Side-chain changes in a minibinder against an AAA family ATPase

The target was an AAA family ATPase from Lachnospiraceae: MKRLILLCGANGIGKSTASAELMKRLPHSSYIDSDYCRMTNPPIFNEELIRLNYKNILAMMENSFACGEIQNVIFPFGFHGHRKQLFDALLEELRQKGISFELVPVLLYCGEEENVRRARADGRDEERIRRGIRNSRAVYENVDFPRIDVTDMTAEETAEEILKIIGTGNEEETGNAVMGSMGENRGYKGLLPE

The starting binder, a helical protein of 84 residues, was: GQIEELLGLLEELKDLVDELAAEDEEAAIEALISEEDVDKLIRGVKEMGENGETEEEYIVLKQNILQLQRKVRKALREVRRRNA

In silico complex, binder last:
């Protein structure tokens, strides 16, 4: 069964760089960059662009899952703000279209101080950075995903750890995609549309 | 210049978004803008400045940022009114 590999975590944790490194190490994989799905000039933001982003991500996932050369779709995506609802809507629409895949979520996390260090490139004062980081970390407080502590890891090491947890997909079904509290009728494995 | 002005407005917007999320997560969700969205706008404005912005790009982007600020400020006032 084809897989949707969700890499999530707090803002600034390095989801995109870990995804690029994972793609290099995972055979038959493709990487969907949600930012690329709404790149504009000028770089504006509004509800119409949210809708554009959603439609482009959906189309890329549909096309990727239909492509015989692709077995793993890597999708770095954070859940803070409205983004969780967007992701849930995406999964529901793929299910309604009869597109079958295994959802394999992995949560990247690190200590708050390291998270702040990785996010410091914004140029904001320390207090504002910390407030934003705490807000985006709180989203994952009750999420039951396999998780990787990336505090002392490079993107390459992170990708290697992700691969250990998810396997290449040529192996038997793994147990590291536990979905416990996401829905009453399903874990992520095997309960998405058939 | 124009780029510095836009970045200043975006830092204000980021503060507003962070305040809204800290006070009421559901209201932040309903506002349809997160800190990550503002970070992407900041990165985009910096890149635009490096490549040379046009007057039209500046005007369009400034209007967009001001609209986003008004939207978040309105949401904050409503949350604070409910929680008072």
């Amino acid at each position: 069964m084809k897989r949707l590999i969700l890499l999530c975590g707090a803002n600034g944790i390095g989801k995109s760089t870990a995804s690029a490194e994972l793609m290099k190490r995972l055979p038959h994989s493709s990487y969907i960059d949600s930012d690329y799905c709404r790149m504009t000039n000028p770089p504006i933001f509004n509800e119409e662009l949210i809708r554009l982003n959603y439609k482009n991500i959906l189309a890329m996932m549909e096309n990727s899952f239909a492509c015989g050369e692709i077995q793993n779709v890597i999708f770095p995506f954070g859940f803070h703000g409205h983004r969780k609802q967007l992701f849930d809507a995406l999964l529901e629409e793929l299910r309604q279209k009869g597109i079958s895949f295994e959802l394999v979520p992995v949560l990247l996390y690190c200590g708050e101080e390291e998270n702040v260090r990785r996010a410091r490139a914004d140029g904001r004062d320390e207090e504002r950075i910390r407030r934003g980081i705490r807000n985006s970390r709180a989203v994952y407080e009750n999420v039951d995903f396999p998780r990787i502590d990336v505090t002392d890891m490079t993107a390459e090491e992170t990708a290697e750890e992700i691969l250990k947890i998810i396997g290449t997909g040529n192996e038997e079904e793994t147990g590291n995609a536990v979905m416990g509290s996401m829905g009453e009728n399903r874990g992520y494995k095997g309960l998405l549309p058939e | 210049g124009q780029i510095e002005e836009l970045l200043g407005l975006l830092e204000e917007l980021k503060d507003l978004v962070d305040e809204l999320a800290a006070e009421d997560e559901e209201a932040a969700i309903e506002a349809l803008i997160s800190e990550e969205d503002v970070d992407k706008l900041i990165r985009g404005v910096k890149e635009m400045g490096e490549n040379g912005e046009t007057e039209e790009e500046y005007i369009v982007l400034k209007q967009n940022i001001l609209q986003l600020q008004r939207k978040v400020r309105k949401a904050l006032r409503e949350v604070r009114r409910r929680n008072a």

The site on the target had a basic patch around Arg124, Arg128 and Arg131, which faced the binder's first helix. A polar middle region, including Asp35, Arg38, His80, His82 and Arg83, met the third helix. A nonpolar target loop from Pro42 to Phe45 lay against the third and fourth helices.

All structures and binding effects here were computed predictions, not measurements. Each variant was made from the best design so far, called the baseline, and compared with it.

1. The first variant was K40E + N64I. Binder Lys40 had formed a salt bridge with target Asp35 while lying near the like charges of Arg38 and Arg83. Binder Asn64 had rested on target Ile44 and hydrogen-bonded to the backbone of Phe45. Once both mutations were in the sequence, predicted affinity was far lower. The variant could not be placed reliably on the target. Glutamate may have been repelled by Asp35, and an isoleucine side chain cannot hydrogen-bond, but the effects were not separable.

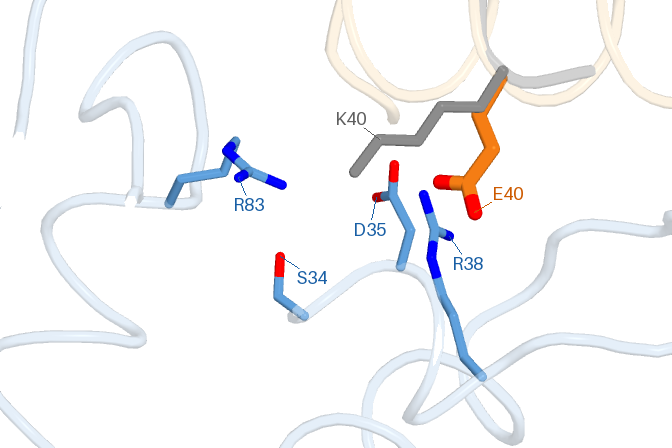
K40E near target Asp35, Arg38 and Arg83, with the variant laid onto the earlier pose, the old side chain in gray, the new one in orange and target residues in blue. The close-ups each come from a single predicted structure, whose polar contacts are dashed; the text counts only contacts that most of the models share.

2. N64Q lengthened the binder amide that had met target Ile44 and the Phe45 backbone. When it was put into the binder, modelled affinity fell. The binding position was uncertain, leaving no new contacts to read. Since glutamine retains the amide, asparagine's shorter reach probably suited the backbone hydrogen bond.

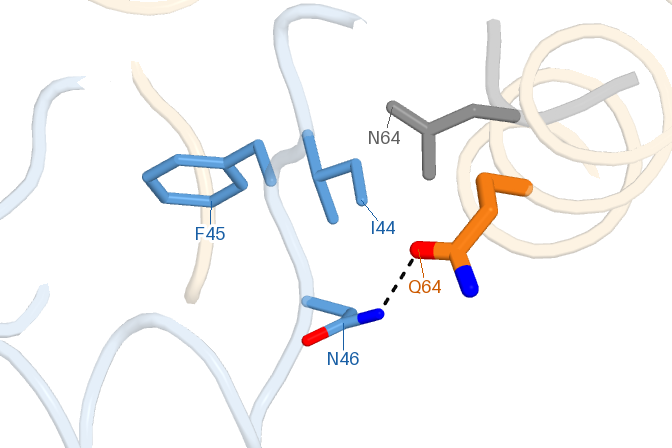
N64Q beside target Ile44, Phe45 and Asn46.

3. D18W replaced a binder aspartate that had paired with target Arg124, leaned on Arg131 and made a backbone hydrogen bond with Asn135. Binding was computed for this variant, and the result was a large loss relative to the baseline. No dependable arrangement of the complex emerged. The bulky indole may have been hard to accommodate among the target's arginines.

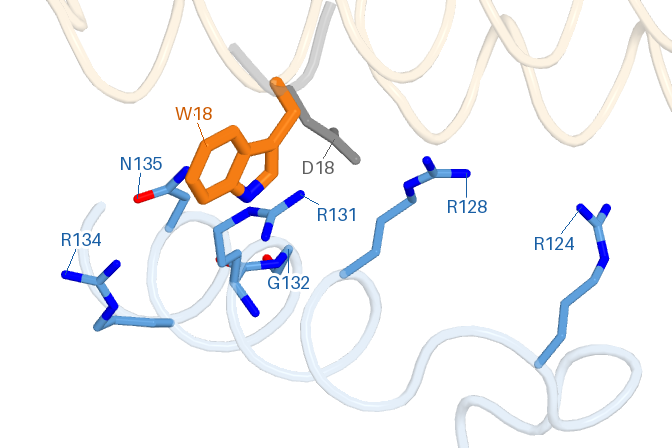
D18W among target Arg124, Arg128, Arg131 and Asn135.

4. L41Y altered a binder leucine that had nestled against target Ile44 and Phe45. Its predicted effect on binding, judged against the baseline, was a large reduction. The modelled complex was too uncertain to interpret, although a longer, rigid ring with a polar tip could plausibly have crowded this nonpolar contact.

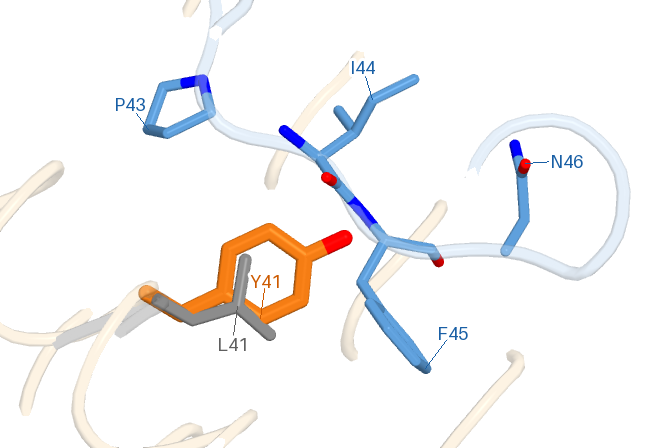
L41Y laid onto the earlier pose, next to target Pro43, Ile44 and Phe45.

5. D37Q + N64M changed two polar binder residues. Asp37 had formed a salt bridge with target Arg38, hydrogen-bonded to His82 and touched Phe45, while Asn64 had engaged target Ile44 and the Phe45 backbone. With these mutations in place, expected affinity was much lower. No trustworthy pose was obtained. Losing the charge, the backbone hydrogen bond or both could have been responsible.

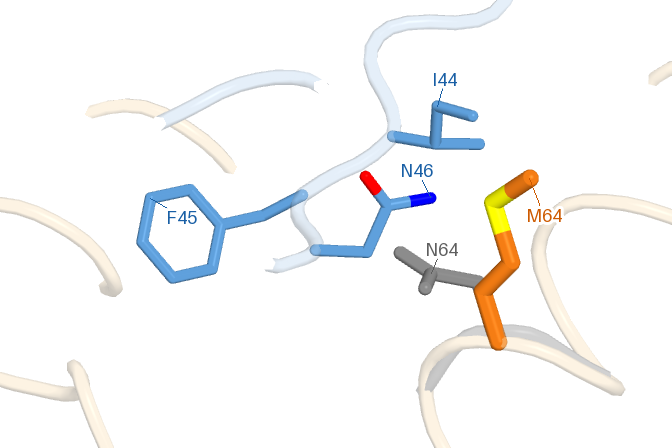
N64M laid onto the earlier pose, beside target Ile44, Phe45 and Asn46.

6. E35R reversed the charge of a binder glutamate that had paired with target Arg124 and lain against Gly132. When it entered the binder, predicted affinity fell sharply. Where the variant would sit was unclear, but repulsion between the new arginine and the target's basic patch was a reasonable inference.

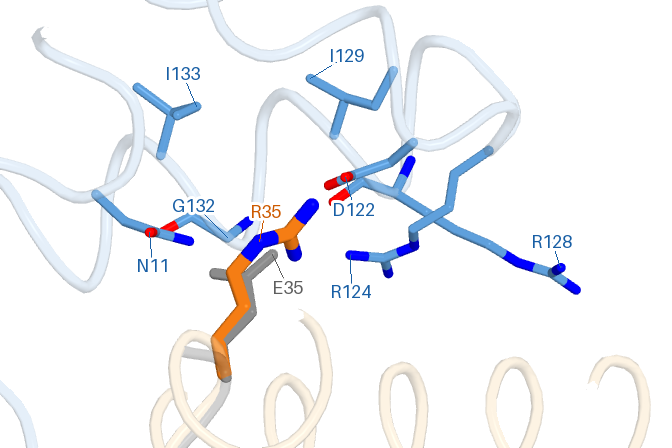
E35R laid onto the earlier pose, near target Arg124, Arg128 and Gly132.

7. E36H + N64W introduced two rings. Binder Glu36 had hydrogen-bonded to target His80 and formed a salt bridge with Arg83, and binder Asn64 had met target Ile44 and Phe45. The binding prediction for this variant showed a large loss against the baseline. Its placement was unreliable. Histidine would probably have given up the salt bridge and tryptophan might have crowded the loop, but neither could be blamed alone.

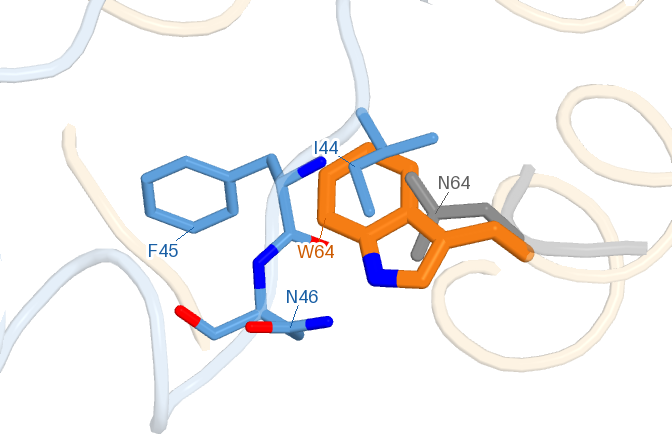
N64W laid onto the earlier pose, beside target Ile44, Phe45 and Asn46.

8. L61V shortened a binder side chain that had touched target Pro43 and Ile44. The computed effect on binding was an improvement, and L61V was carried forward. Valine lay against target Pro42 and Pro43. Elsewhere, binder Glu36 gained a salt bridge with target Lys15, while binder Lys40 lost its bridge to target Asp35. The smaller branched residue may have let the binder settle more comfortably against the prolines.

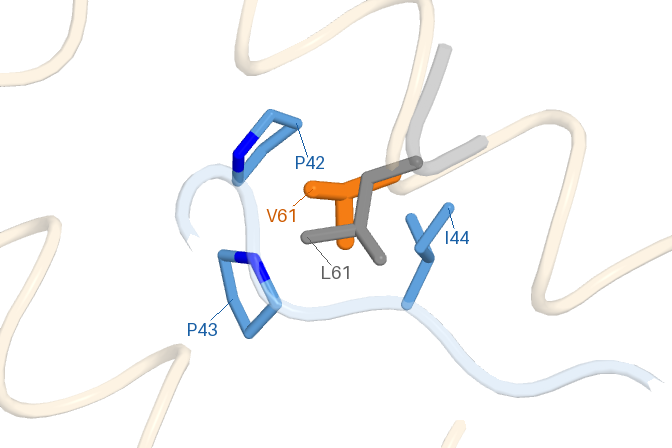
L61V with target Pro42, Pro43 and Ile44.

9. D37H replaced the binder aspartate that had engaged target Arg38, Phe45 and His82. Once it was in the sequence, modelled affinity was far lower. Histidine still touched Phe45 but made neither the Arg38 salt bridge nor the His82 hydrogen bond, and binder Glu36 lost its pairing with target Lys15. This suggested that the position needed a small acidic group, consistent with the earlier variant containing D37Q.

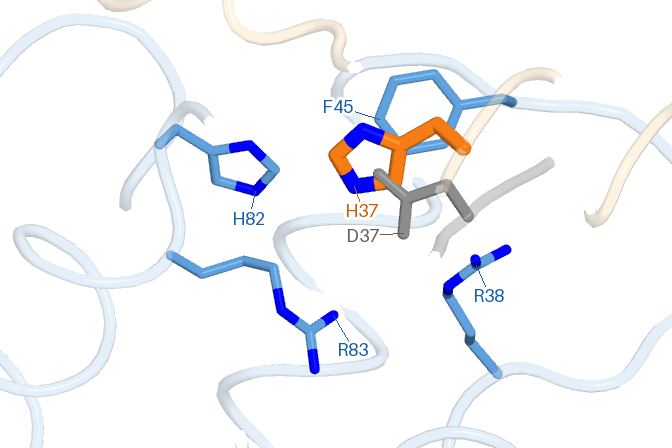
D37H among target Arg38, Phe45, His82 and Arg83.

10. E57Q neutralized a binder glutamate that had hydrogen-bonded to target Asn41 and rested on Pro42. When it was put into the binder, predicted affinity roughly held, and the baseline was retained. Glutamine kept the hydrogen bond, though not the proline contact. Charge seemed to matter little opposite this neutral partner.

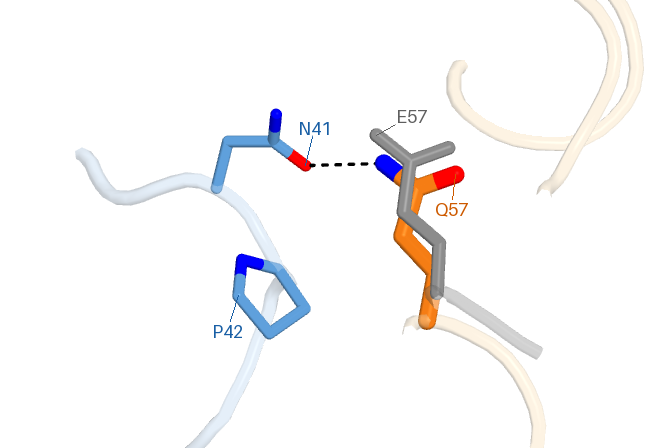
E57Q beside target Asn41 and Pro42.

11. In E19D + I29H, binder Glu19 had only grazed target Arg131, whereas binder Ile29 had sat against target Gly81 and Gln85. Binding was computed for the pair, and the result was a gain, so both mutations joined the baseline. Asp19 formed a salt bridge with target Arg128, and neighboring binder Asp18 gained bridges to Arg128 and Arg131. His29 merely brushed target Gly81, Gln85 and Val139. Better charge pairing was a plausible cause, although this variant isolated neither mutation.

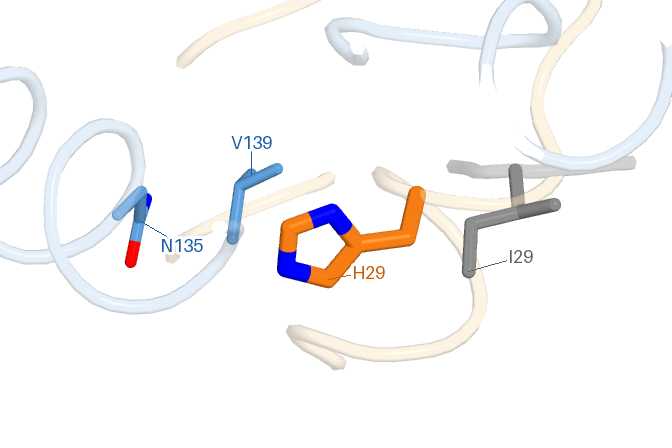
I29H near target Asn135 and Val139, with the old binder laid onto the new pose.

12. D19E + E25N changed binder Asp19, which had paired with target Arg128, and binder Glu25, which had lightly touched target Asn135. The predicted effect on binding, judged against the baseline, was a reduction. Glu19 found no lasting contact, Asn25 remained at the fringe of Asn135, and binder Asp18 lost its bridge to Arg128. The shorter acid may have fitted position 19 better, but a cost from E25N could not be excluded.

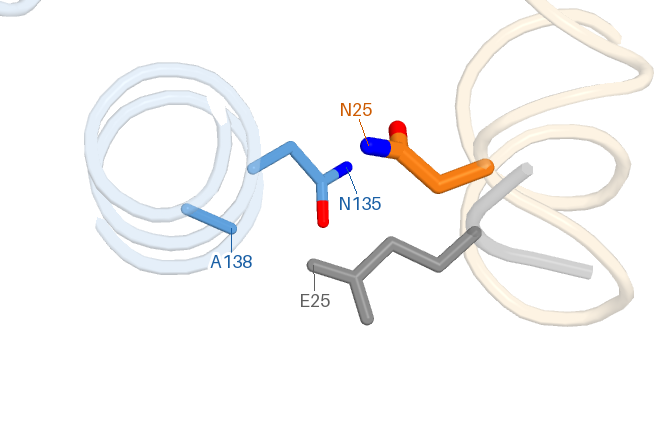
E25N near target Asn135 and Ala138.

13. The next variant was D18E + K40F. Binder Asp18 had paired with target Arg128 and Arg131. In this baseline, binder Lys40 had again bridged to target Asp35, close to Arg38 and Arg83. With both mutations present, expected affinity was higher, and both were kept. Glu18 paired with target Arg124 and Arg131 and made a backbone hydrogen bond with Asn135, while binder Asp19 switched to Arg131. Phe40 lay against target Asp35, Arg38 and Met39. The ring may have added packing while relieving repulsion, and the longer acid may have helped, but their shares were unknown.

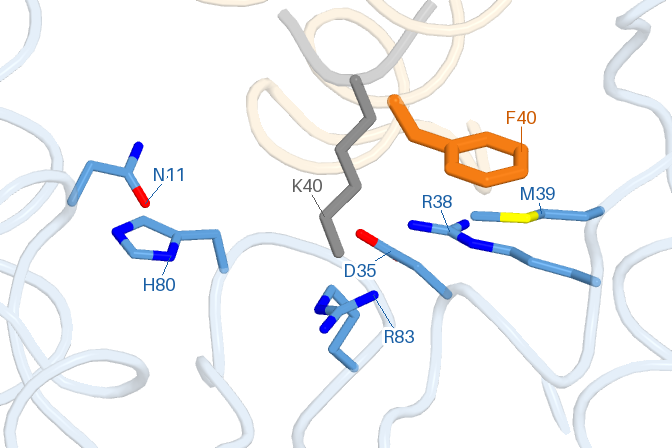
K40F among target Asp35, Arg38, Met39 and Arg83.

14. In D15E + A21Q, binder Asp15 had formed salt bridges with target Arg124, Arg128 and Arg131, while binder Ala21 had lacked a consistent partner. When these mutations were introduced, modelled affinity stayed about level, and neither was kept. Glu15 paired only with Arg128, Gln21 hydrogen-bonded to the backbone of target Gly81, and binder Lys71 gained a bridge to target Glu47. Gains and losses may have cancelled.

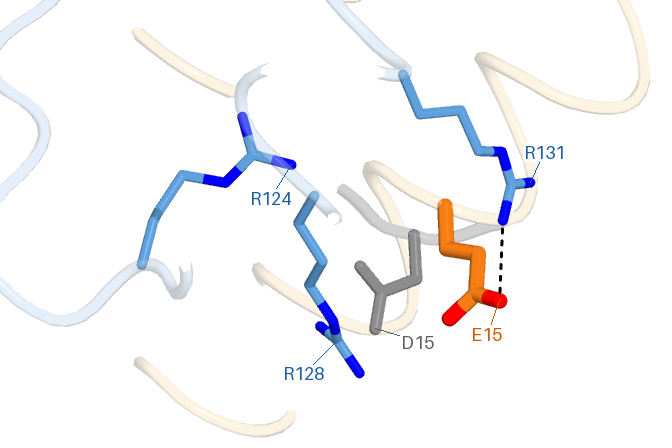
D15E facing target Arg124, Arg128 and Arg131.

15. H29I restored the starting residue where binder His29 had by now settled against target Gly81 and Gln85, hydrogen-bonding to the latter. The binding prediction showed a gain, and this variant became the baseline. Isoleucine gave up the hydrogen bond but contacted target His82 as well as Gly81 and Gln85. Nonpolar packing apparently served better here, which also hinted that the earlier paired gain had owed more to E19D.

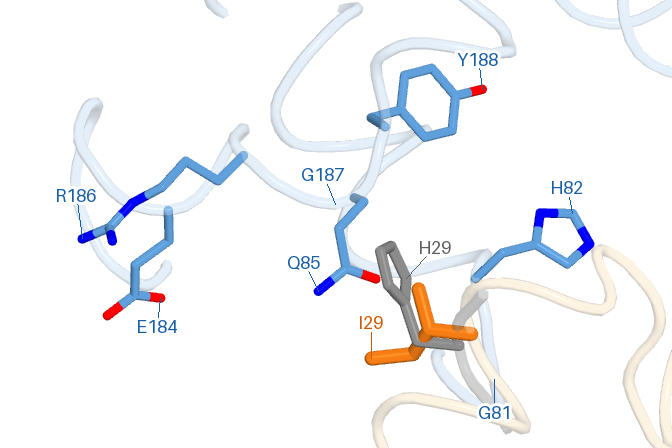
H29I beside target Gly81, His82 and Gln85.

16. E18Y replaced the binder glutamate that had engaged target Arg124, Arg131 and Asn135. Its computed effect on binding was about neutral, so the baseline stood. Tyrosine lost those interactions and lay against target Gly132. The new packing may have compensated, suggesting that position 18 did not strictly need a charge and could take a ring smaller than tryptophan's, although tryptophan had been tried in a different background.

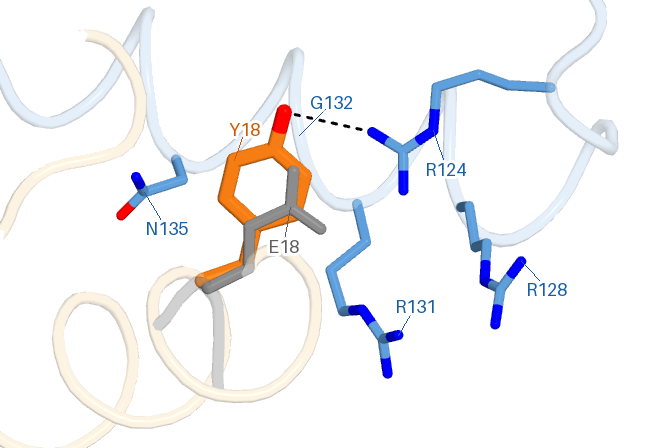
E18Y among target Arg124, Arg131, Gly132 and Asn135.

The best design carried D18E + E19D + K40F + L61V and was predicted to bind far better than the start: GQIEELLGLLEELKDLVEDLAAEDEEAAIEALISEEDVDFLIRGVKEMGENGETEEEYIVVKQNILQLQRKVRKALREVRRRNA

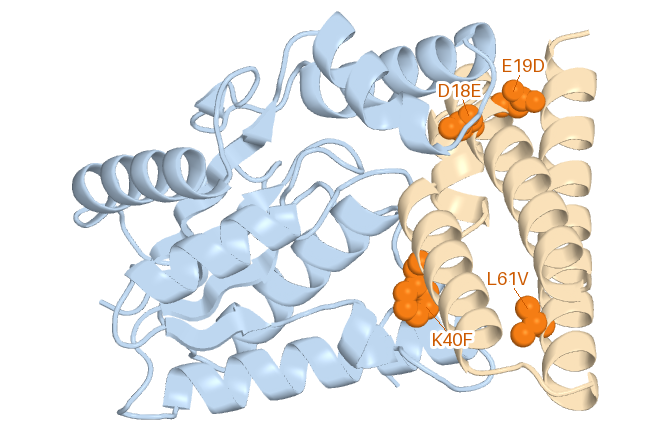
The whole final complex, with the target in pale blue, the binder in pale orange and side chains that differ from the start as orange spheres.

Opposite the target's basic patch, the predictions favored an acidic binder face, formed by Glu11, Asp15, Glu18 and Asp19. Position 18 also tolerated tyrosine. In the middle of the site, they favored keeping binder Glu36 and, on more direct evidence, Asp37, whose carboxylates engaged target arginines and histidines. Phenylalanine at binder position 40 was favored in combination with Glu18.

Along the target's nonpolar loop, the predictions favored modest aliphatic side chains, binder Leu41 and Val61, with the short amide of Asn64 reaching the target backbone. They preferred isoleucine to histidine at binder position 29 and accepted either an acid or an amide at 57. They argued against arginine at binder position 35, tryptophan at 18, tyrosine at 41, loss of the acid at 37 and a longer side chain at 64.